User: The target is a bacterial DUF2442 domain-containing protein, and the binder is a small three-helix protein.
Target sequence: MVEVVEARPLEGLKLWLRFSDGKEGVVDLEGLELPGLLSRLRDPGFFAQVRVDPELEAPVWPGGLDLDPLVLKVASLTYARALGTGLPLPAEASGA
Starting binder: DEEELEEAFREILRLMLLMQALMDLKLEVEEEPEDEGTIRRKREIEREIEERMEELLDRLEEFLRRNGIEVEPGFREEFKEEFYKSRVRKYRRQ

Computed backbone of the complex, before any changes:
């Protein structure tokens, strides 16, 4: 299964990610509706506190906020397509 | 049409983030003492999860198809199962 091993905050609610397979990508959260507690990510100071939780293998923020690895796998579809690598197959993305 | 594909993709991500929040809320409500109000809230959350998940999967399958990716039989059930299991794992960790 592809998991997140590194995450860095960028300007404008962008998140740089490195996955366990060595691929890198940027997820752009600008313009998305951030429901519930995820709305706290719009504060740049809070957003900048991201770290990777080594057990979840996902980006987390203070107070237990995270982005699910499955969300990030789907987000990487644009990343894979833009780099000219084959798009992830659903079986590979799901781990089933 | 690249602009149309980007908008479709953003809508998929919006639905996924909403789904993440709804599943977390469902898990929280399950920890509350059962009474008529909590049971009604749980049922409402479950209906919303079901409706939003079907919408998400319809859009995701269409997006994958437009990009030449065939989904395997059972994709929808595997996606729902993986997503929910992921949220349970997160919830149990804290």
């Amino acid at each position: 299964m592809v998991e997140v091993v590194e995450a860095r905050p960028l300007e404008g609610l962008k998140l740089w990610l490195r996955f366990s397979d060595g691929k890198e990508g940027v997820v752009d959260l600008e313009g998305l509706e951030l429901p519930g507690l995820l709305s706290r990510l719009r504060d740049p100071g809070f957003f900048a506190q991201v770290r990777v939780d080594p057990e979840l293998e996902a980006p987390v923020w203070p107070g237990g906020l995270d982005l699910d690895p499955l969300v990030l796998k789907v987000a990487s579809l644009t990343y894979a397509r833009a780099l000219g690598t084959g798009l992830p197959l659903p079986a590979e993305a799901s781990g089933a | 049409d690249e602009e149309e594909l980007e908008e479709a993709f953003r809508e998929i991500l919006r639905l996924m983030l909403l789904m993440q929040a709804l599943m977390d809320l469902k898990l929280e409500v399950e920890e509350e003492p059962e009474d008529e109000g909590t049971i009604r809230r749980k049922r409402e959350i479950e209906r919303e999860i079901e409706e939003r998940m079907e919408e998400l999967l319809d859009r995701l399958e269409e997006f994958l198809r437009r990009n030449g990716i065939e989904v395997e039989p059972g994709f929808r059930e595997e996606f729902k199962e993986e997503f929910y299991k992921s949220r349970v794992r997160k919830y149990r960790r804290q």
Each effect on binding here is a computed judgement, taken from how a structure prediction model rates the modelled interface, and the structures are modelled too. The first variant is L17W/R93Y, which puts an aromatic residue on helix 1 and another near the end of helix 3. How does it do?

Advisor: It is inferior to the starting design by the score, so the start remains the running best. The binder's Leu17 sits against the target's Pro35 and Leu38. Trp17 reaches further, to Leu29, Leu32, Leu34, Leu67 and Val71 as well. Arg93 has salt bridges with the target's Asp53 and Glu55, while Tyr93 keeps only a hydrogen bond to Asp53 and contact with Leu56. Losing a positive charge beside two acids may outweigh the extra greasy contact, though the pair can't be separated.

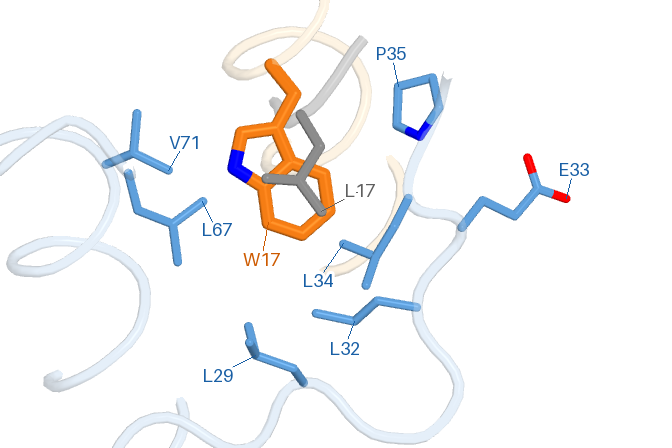
L17W on the binder, with the old side chain gray, the new one orange and target residues including Leu32, Pro35 and Val71 blue. Throughout, dashed lines are the polar contacts of just the one model drawn; the text follows the consensus of the predictions, so the two can differ.

User: Next, from the same start, M16Y/Q20K/K90N: two replacements on helix 1 and one on helix 3.

Advisor: Predicted binding is far weaker, and nothing is carried forward. Before the change, Met16 lies on the target's Leu70, Val71 and Val74. Gln20 hydrogen-bonds to Asp66 and to the backbone of Asp66 and Asp68, and Lys90 forms a salt bridge with Asp66. The model finds no pose it trusts for the variant, so the new contacts can't be read. One plausible cost is K90N, which gives up a positive charge facing an acid, but three edits came together.

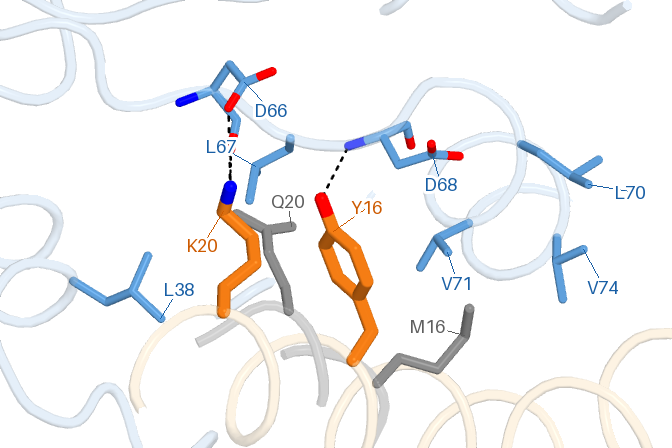
Q20K and M16Y on helix 1, shown with the target's Asp66, Asp68, Leu70, Val71 and Val74.

User: What about Q20E/L60E/E82K on the starting design? That is one replacement per helix, each involving charge.

Advisor: This one is also predicted to bind far worse, so the start stays. Gln20 is the main contact of the three. Leu60 only grazes the target's Val74, and Glu82 lightly touches a patch that includes Met1, Leu70 and Lys73. Again the prediction gives no dependable pose. Glu20 would place a negative charge where Gln20 met Asp66 and Asp68, so repulsion is a reasonable suspicion. The other two replacements may contribute.

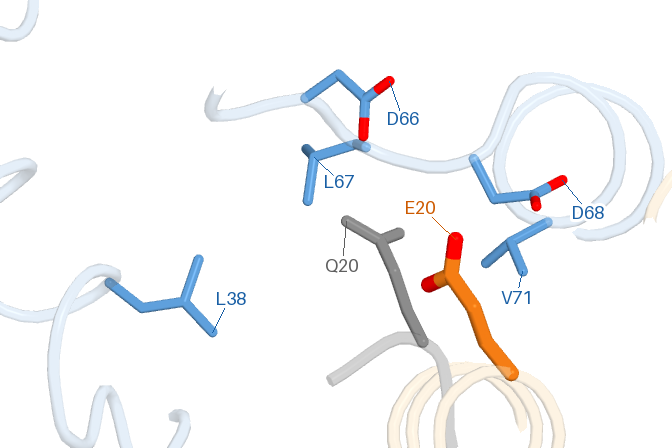
Q20E on helix 1, near the target's Asp66, Leu67, Asp68 and Val71.

User: And M16W/A21I/K90Y, again on the start? All three side chains become bulkier or more hydrophobic.

Advisor: By the score it is far inferior, and the running best is unchanged. Met16 covers the target's Leu70, Val71 and Val74, Ala21 rests on Pro35, and Lys90 pairs with Asp66 while also hydrogen-bonding to the backbone of Gly64. No reliable arrangement emerges for the new side chains. Tyr90 can't replace the lysine's positive charge, which is one likely loss. Whether Trp16 or Ile21 also hurts is left open.

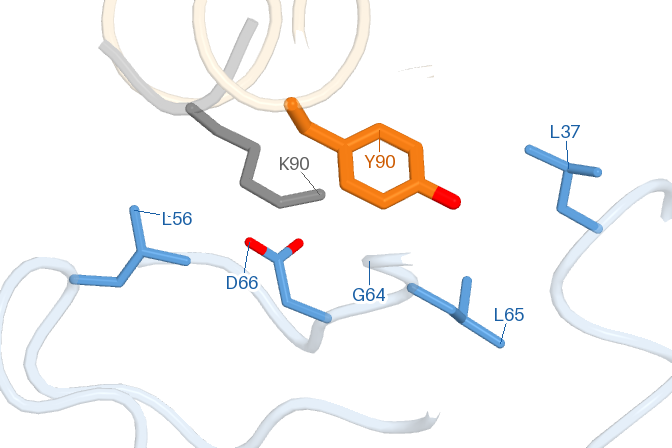
K90Y on helix 3, beside the target's Leu56, Gly64 and Asp66.

User: Now E72N/E82R/F83W on the start: one loop residue and two neighbors on helix 3.

Advisor: Predicted binding is much weaker, and the start is kept. Glu72 has no steady target contact, and Glu82 has only light ones. Phe83 is the substantial player, lying against the target's Asp68, Leu70 and Val71. The model doesn't commit to a pose with the replacements in place. Trp83 is larger than phenylalanine and may not fit the same space, but that is a guess from size alone, and E82R also reverses a charge.

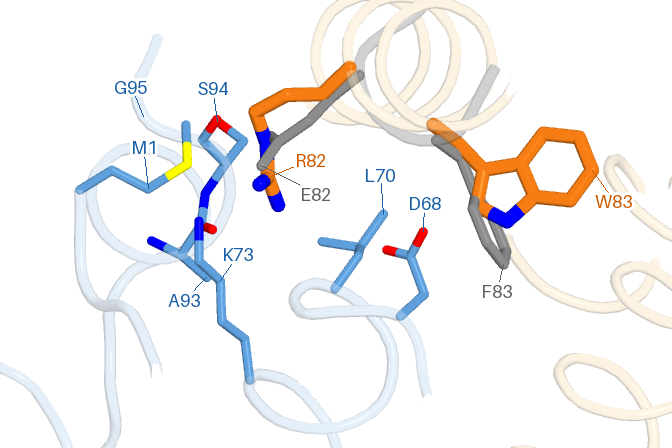
E82R and F83W on helix 3, laid onto the earlier pose near the target's Met1, Asp68, Leu70 and Lys73.

User: Then R87H/K90N on the start, both on helix 3.

Advisor: The variant is predicted to bind far worse, so neither replacement is adopted. Arg87 makes salt bridges with the target's Asp66 and Asp68, and Lys90 makes another with Asp66. Asparagine is neutral and histidine is mostly so at neutral pH, so the pair strips much of the positive charge facing those acids. That fits the result, although the modelled pose is too uncertain to show what takes its place.

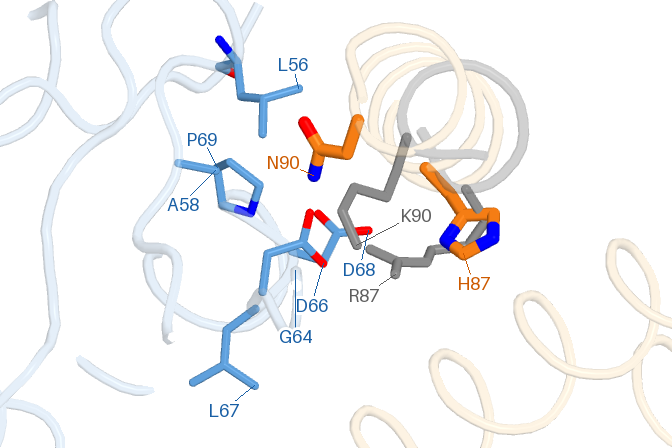
K90N and R87H on helix 3, facing the target's Gly64, Asp66 and Asp68.

User: What does F79I/S86V do on the start? Both are on helix 3, and both new side chains are branched and aliphatic.

Advisor: It is inferior by the score, and the start still leads. Phe79 sits on the target's Leu70, which Ile79 hardly reaches. Ser86 hydrogen-bonds to Asp68, whereas Val86 touches Leu56 and Pro69 instead. The whole pose shifts, and Gln20 loses its hydrogen bond to Asp66. Valine can't supply the side-chain hydrogen bond that serine gave Asp68, which may explain part of the drop. The smaller Ile79 may explain the rest.

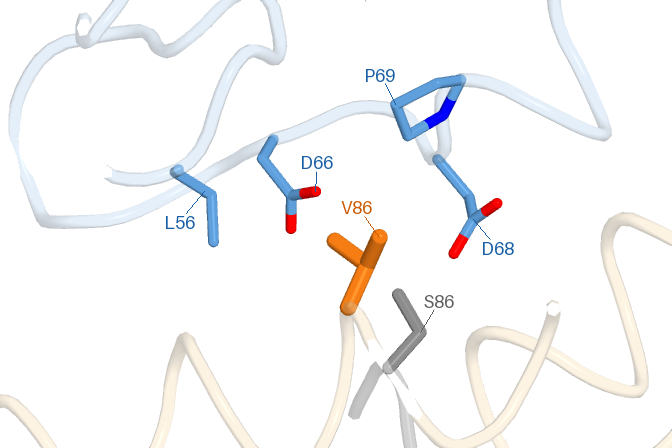
S86V on helix 3, near the target's Leu56, Asp66, Asp68 and Pro69.

User: F9L/L13F/E61V, also on the start: two on helix 1 and one on helix 2?

Advisor: Predicted binding is stronger, and this variant becomes the running best, carrying all three replacements. Phe13 now touches the target's Val27, Leu29, Leu32, Val71 and Ala75, where Leu13 met only Leu32 and Ala75. Leu9 moves from Ala75 and Thr78 to Leu77 and Thr78. Residue 61 has no steady target contact before or after. The broader hydrophobic cover from Phe13 is the likeliest source of the gain, though no variant isolates it. Gln20's hydrogen bond to Asp66 disappears, evidently without spoiling the result.

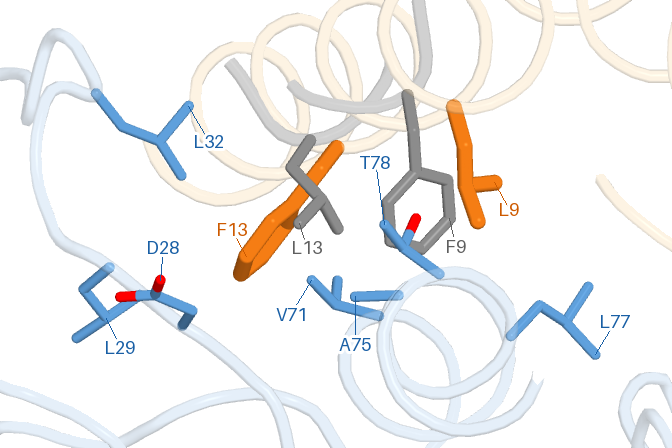
L13F and F9L on helix 1, with the target's Leu29, Leu32, Val71, Ala75 and Leu77.

User: On that new best, L18Y/L64M/R87H, one replacement on each helix?

Advisor: It is far inferior by the score, so the running best holds. Leu18 only brushes the target's Pro35, and Leu64 has no steady target contact. Arg87 is the one with strong partners, in salt bridges with Asp66 and Asp68. The prediction settles on no clear pose. Losing most of the charge at 87 is the simplest suspect, as it was when R87H came with K90N, but both times it had company.

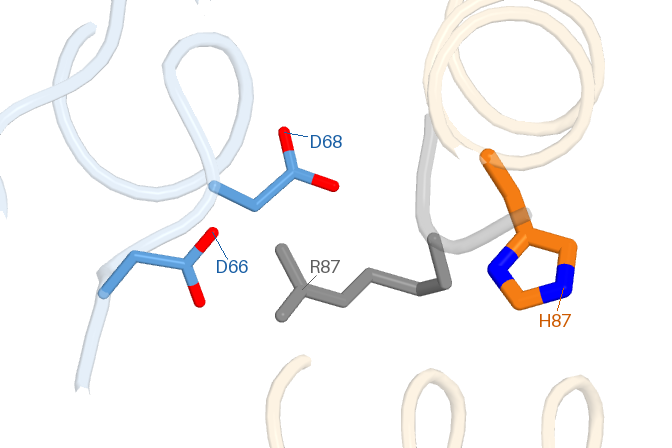
R87H on helix 3, opposite the target's Asp66 and Asp68.

User: Next is E6K/A21E on the running best, two charge changes along helix 1.

Advisor: The variant is predicted to bind much worse and is dropped. Glu6 has no steady target contact at this stage, while Ala21 rests on the target's Pro35. With no trustworthy pose, the fate of either site is unknown. Glu21 would set a charged group against a nonpolar proline, a poor match that may account for some of the loss. The share owed to E6K can't be told.

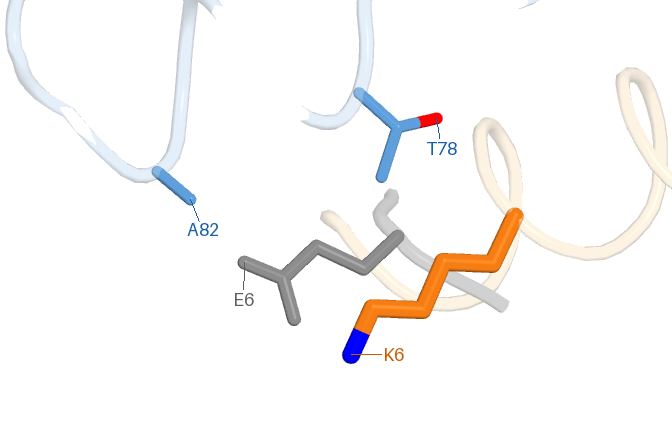
E6K on helix 1, laid onto the earlier pose near the target's Thr78 and Ala82.

User: F79W/K90D on the running best, both on helix 3?

Advisor: Predicted binding is far weaker, and the running best stays. Trp79 still meets the target's Leu70, as Phe79 did. At position 90 the change is starker: Lys90 has a salt bridge with Asp66 and a hydrogen bond to the backbone of Gly64, while Asp90 ends up close to Asp66 with the same charge. The pose shifts too, and Met16 loses Leu70. Repulsion between the two acids is the likely main cost, with Trp79's effect unresolved.

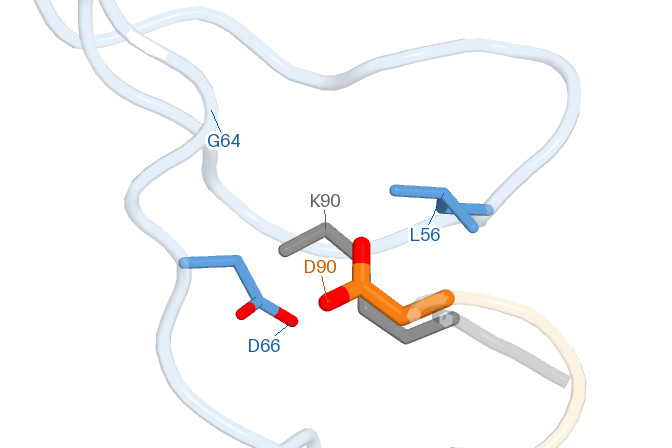
K90D on helix 3, near the target's Leu56, Gly64 and Asp66.

User: How about F75R/R87K on the running best, at two more helix 3 positions?

Advisor: It is predicted to bind far worse, so it goes no further. Residue 75 has no steady target contact as either Phe or Arg. Arg87 bridges both Asp66 and Asp68, but Lys87 holds only Asp68. The pose shifts, and Leu9 loses the target's Leu77. Keeping the positive charge at 87 therefore isn't enough here, perhaps because one acid is left unpaired. The size of the drop isn't fully explained by these contacts.

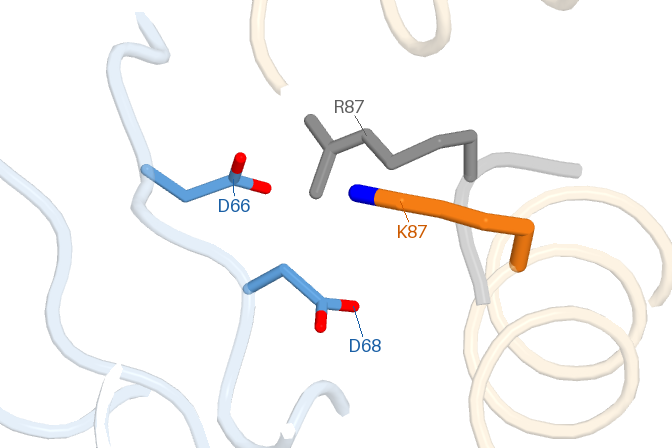
R87K on helix 3, with the target's Asp66 and Asp68.

User: L9M/M16Y on the running best, then, both on helix 1?

Advisor: By the score this is far inferior, and the running best is unchanged. Leu9 touches the target's Leu77 and Thr78, and Met16 lies on Leu70, Val71 and Val74. The model offers no firm pose for the pair. M16Y brings a bulkier, more polar side chain to a purely hydrophobic patch, which may be the problem. It also figured in an earlier poor variant, but never alone.

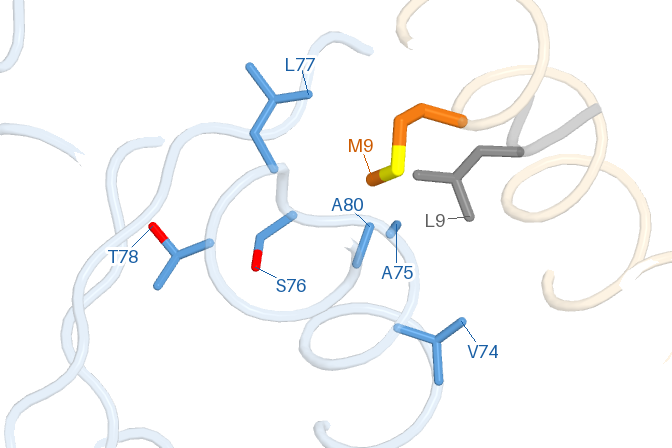
L9M on helix 1, near the target's Val74, Ala75, Leu77 and Thr78.

User: Now R14E/A21V on the running best: a charge reversal and a slightly larger aliphatic residue, both on helix 1.

Advisor: The variant is superior by the score and becomes the running best, with both replacements carried forward. Arg14 barely meets the target's Glu33. Glu14 contacts Leu32 and Glu33 and hydrogen-bonds to the backbone of Glu33. Val21 keeps Pro35 and adds Leu38, and nearby Leu17 and Leu18 now touch Pro35 as well. The extra nonpolar surface at 21 suits that patch and probably helps. The gain at 14 is less expected, since Glu33 is itself acidic, and the two effects can't be divided.

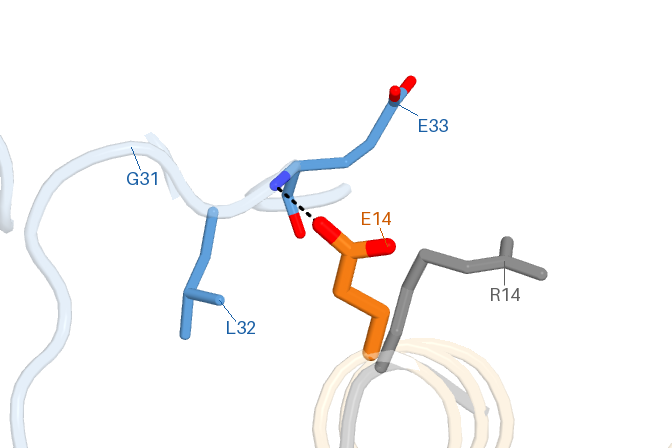
R14E on helix 1, beside the target's Gly31, Leu32 and Glu33.

User: On this design, L17V/F79W, one on helix 1 and one on helix 3?

Advisor: Predicted binding is much weaker, and neither is kept. Leu17 sits on the target's Pro35 and Leu38, but the shorter Val17 only skims that area. Trp79 loses Phe79's contact with Leu70 and just grazes Val74. The pose moves, and Met16 also gives up Leu70. Too little side chain at 17 is a fair inference, with Trp79 possibly adding to the damage.

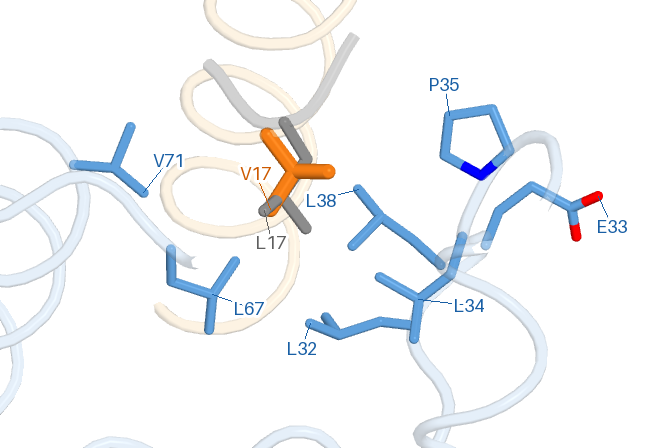
L17V on helix 1, with the target's Leu34, Pro35, Leu38 and Leu67.

User: L9A/R93M on the running best: a trimmed side chain on helix 1, and a charge removed from helix 3?

Advisor: It is predicted to bind better, so both replacements enter the running best. Leu9 touches the target's Val74, Ala75, Leu77 and Thr78, while Ala9 meets only Thr78 and Tyr79. The pose shifts, bringing the binder's Leu5 and Glu6 onto Ala82. Met93 keeps Arg93's contacts with Glu55 and Leu56 but gives up the salt bridge to Glu55. The smaller Ala9 may let the helix sit differently. Contacts are lost as well, including Met16 with Leu70, so the tally doesn't fully explain the improvement.

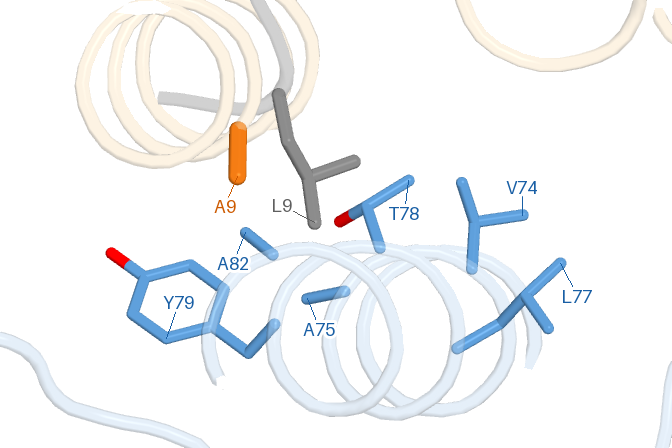
L9A on helix 1, near the target's Ala75, Leu77, Thr78, Tyr79 and Ala82.

User: Then E70N/V71Y/E72S on the running best, all in the loop before helix 3?

Advisor: The score barely distinguishes it from the running best, which is retained. The binder's residues 70 and 71 have no steady target contact before or after. Glu72 touches the target's Ser94, and Ser72 loses that. Such a marginal contact seems to matter little, which fits the near-level result.

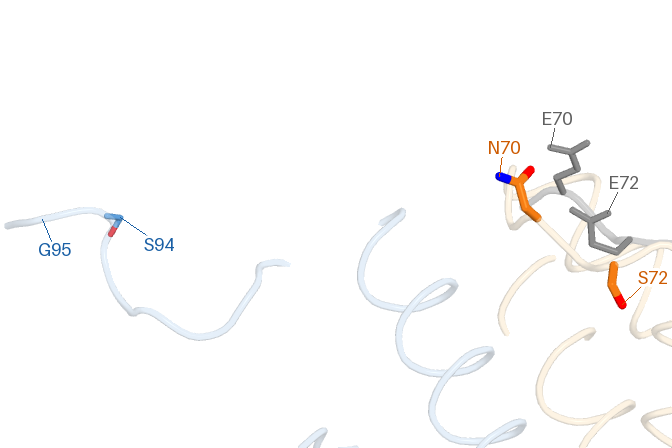
E72S and E70N in the binder's loop, near the target's Ser94 and Gly95.

User: And R10K/L17I/F83M on the running best: two replacements on helix 1 and one on helix 3?

Advisor: It is inferior by the score, and the running best stands. Lys10 stays on the target's Leu32, as Arg10 did. Ile17 keeps Pro35 but swaps Leu38 for Leu67. Phe83 covers Asp68, Leu70 and Val71, while Met83 reaches only Leu70. Losing the broad aromatic face at 83 is a likely contributor, though Ile17 may share the blame.

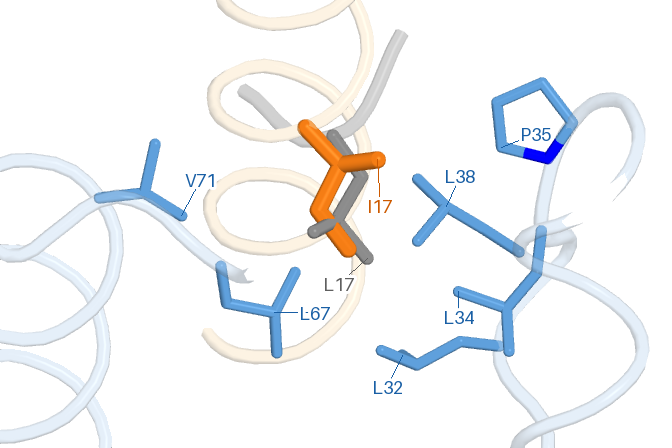
L17I on helix 1, with the target's Leu32, Pro35, Leu38 and Leu67.

User: Which design finishes on top, and how does it compare with the start?

Advisor: The best is the variant that added L9A/R93M to F9L/L13F/E61V and R14E/A21V. It is predicted to bind far better than the starting design, and its modelled interface is confident. Whether it binds in reality is unknown.
Final binder: DEEELEEAAREIFELMLLMQVLMDLKLEVEEEPEDEGTIRRKREIEREIEERMEELLDRLVEFLRRNGIEVEPGFREEFKEEFYKSRVRKYRMQ

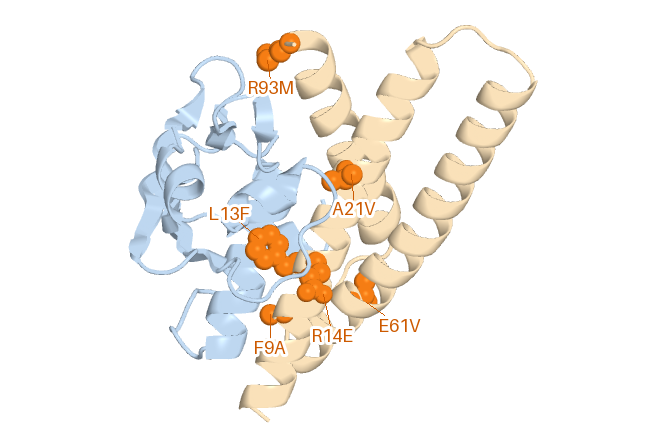
The whole final complex, target pale blue and binder pale orange, with side chains that differ from the start as orange spheres.

User: So what does this target want from a binder?

Advisor: The predictions favor two matched surfaces. The first is helix 1 against the target's hydrophobic patch. Phe13 spans Val27, Leu29, Leu32, Val71 and Ala75, and Met16 covers Val71, Val74 and Ala75. Leu17 and Val21 sit on Pro35 and Leu38. These positions call for nonpolar side chains of the right size: Trp, Val and Ile at 17, and Tyr and Trp at 16, all appear only in losing variants, always with other edits. At 21, Val is in a winning variant, while Glu and Ile are in losing ones. At 9, the small Ala is in the best design.

The second is helix 3 against the acidic Asp66 and Asp68. Here the predictions favor Arg87 and Lys90. Every replacement tried at either position belongs to a far weaker variant, including the like-charged Lys at 87, so arginine looks preferable there. Gln20 and Ser86 add hydrogen bonds to this region, and Phe79 and Phe83 cover Leu70 beside it. Position 93 is more forgiving: Met, in the best design, does without the salt bridge to Glu55.

What to avoid is negative charge facing Asp66 and Asp68, loss of positive charge at 87 or 90, and swapping the aromatic residues at 79 and 83 for Trp or for smaller aliphatic ones. The binder's own Asp24 still lies near Asp66 with the same charge, and no variant tests it, so it is a sensible place to look next. Since most replacements were tried in groups, these are leanings to test one at a time, not settled rules.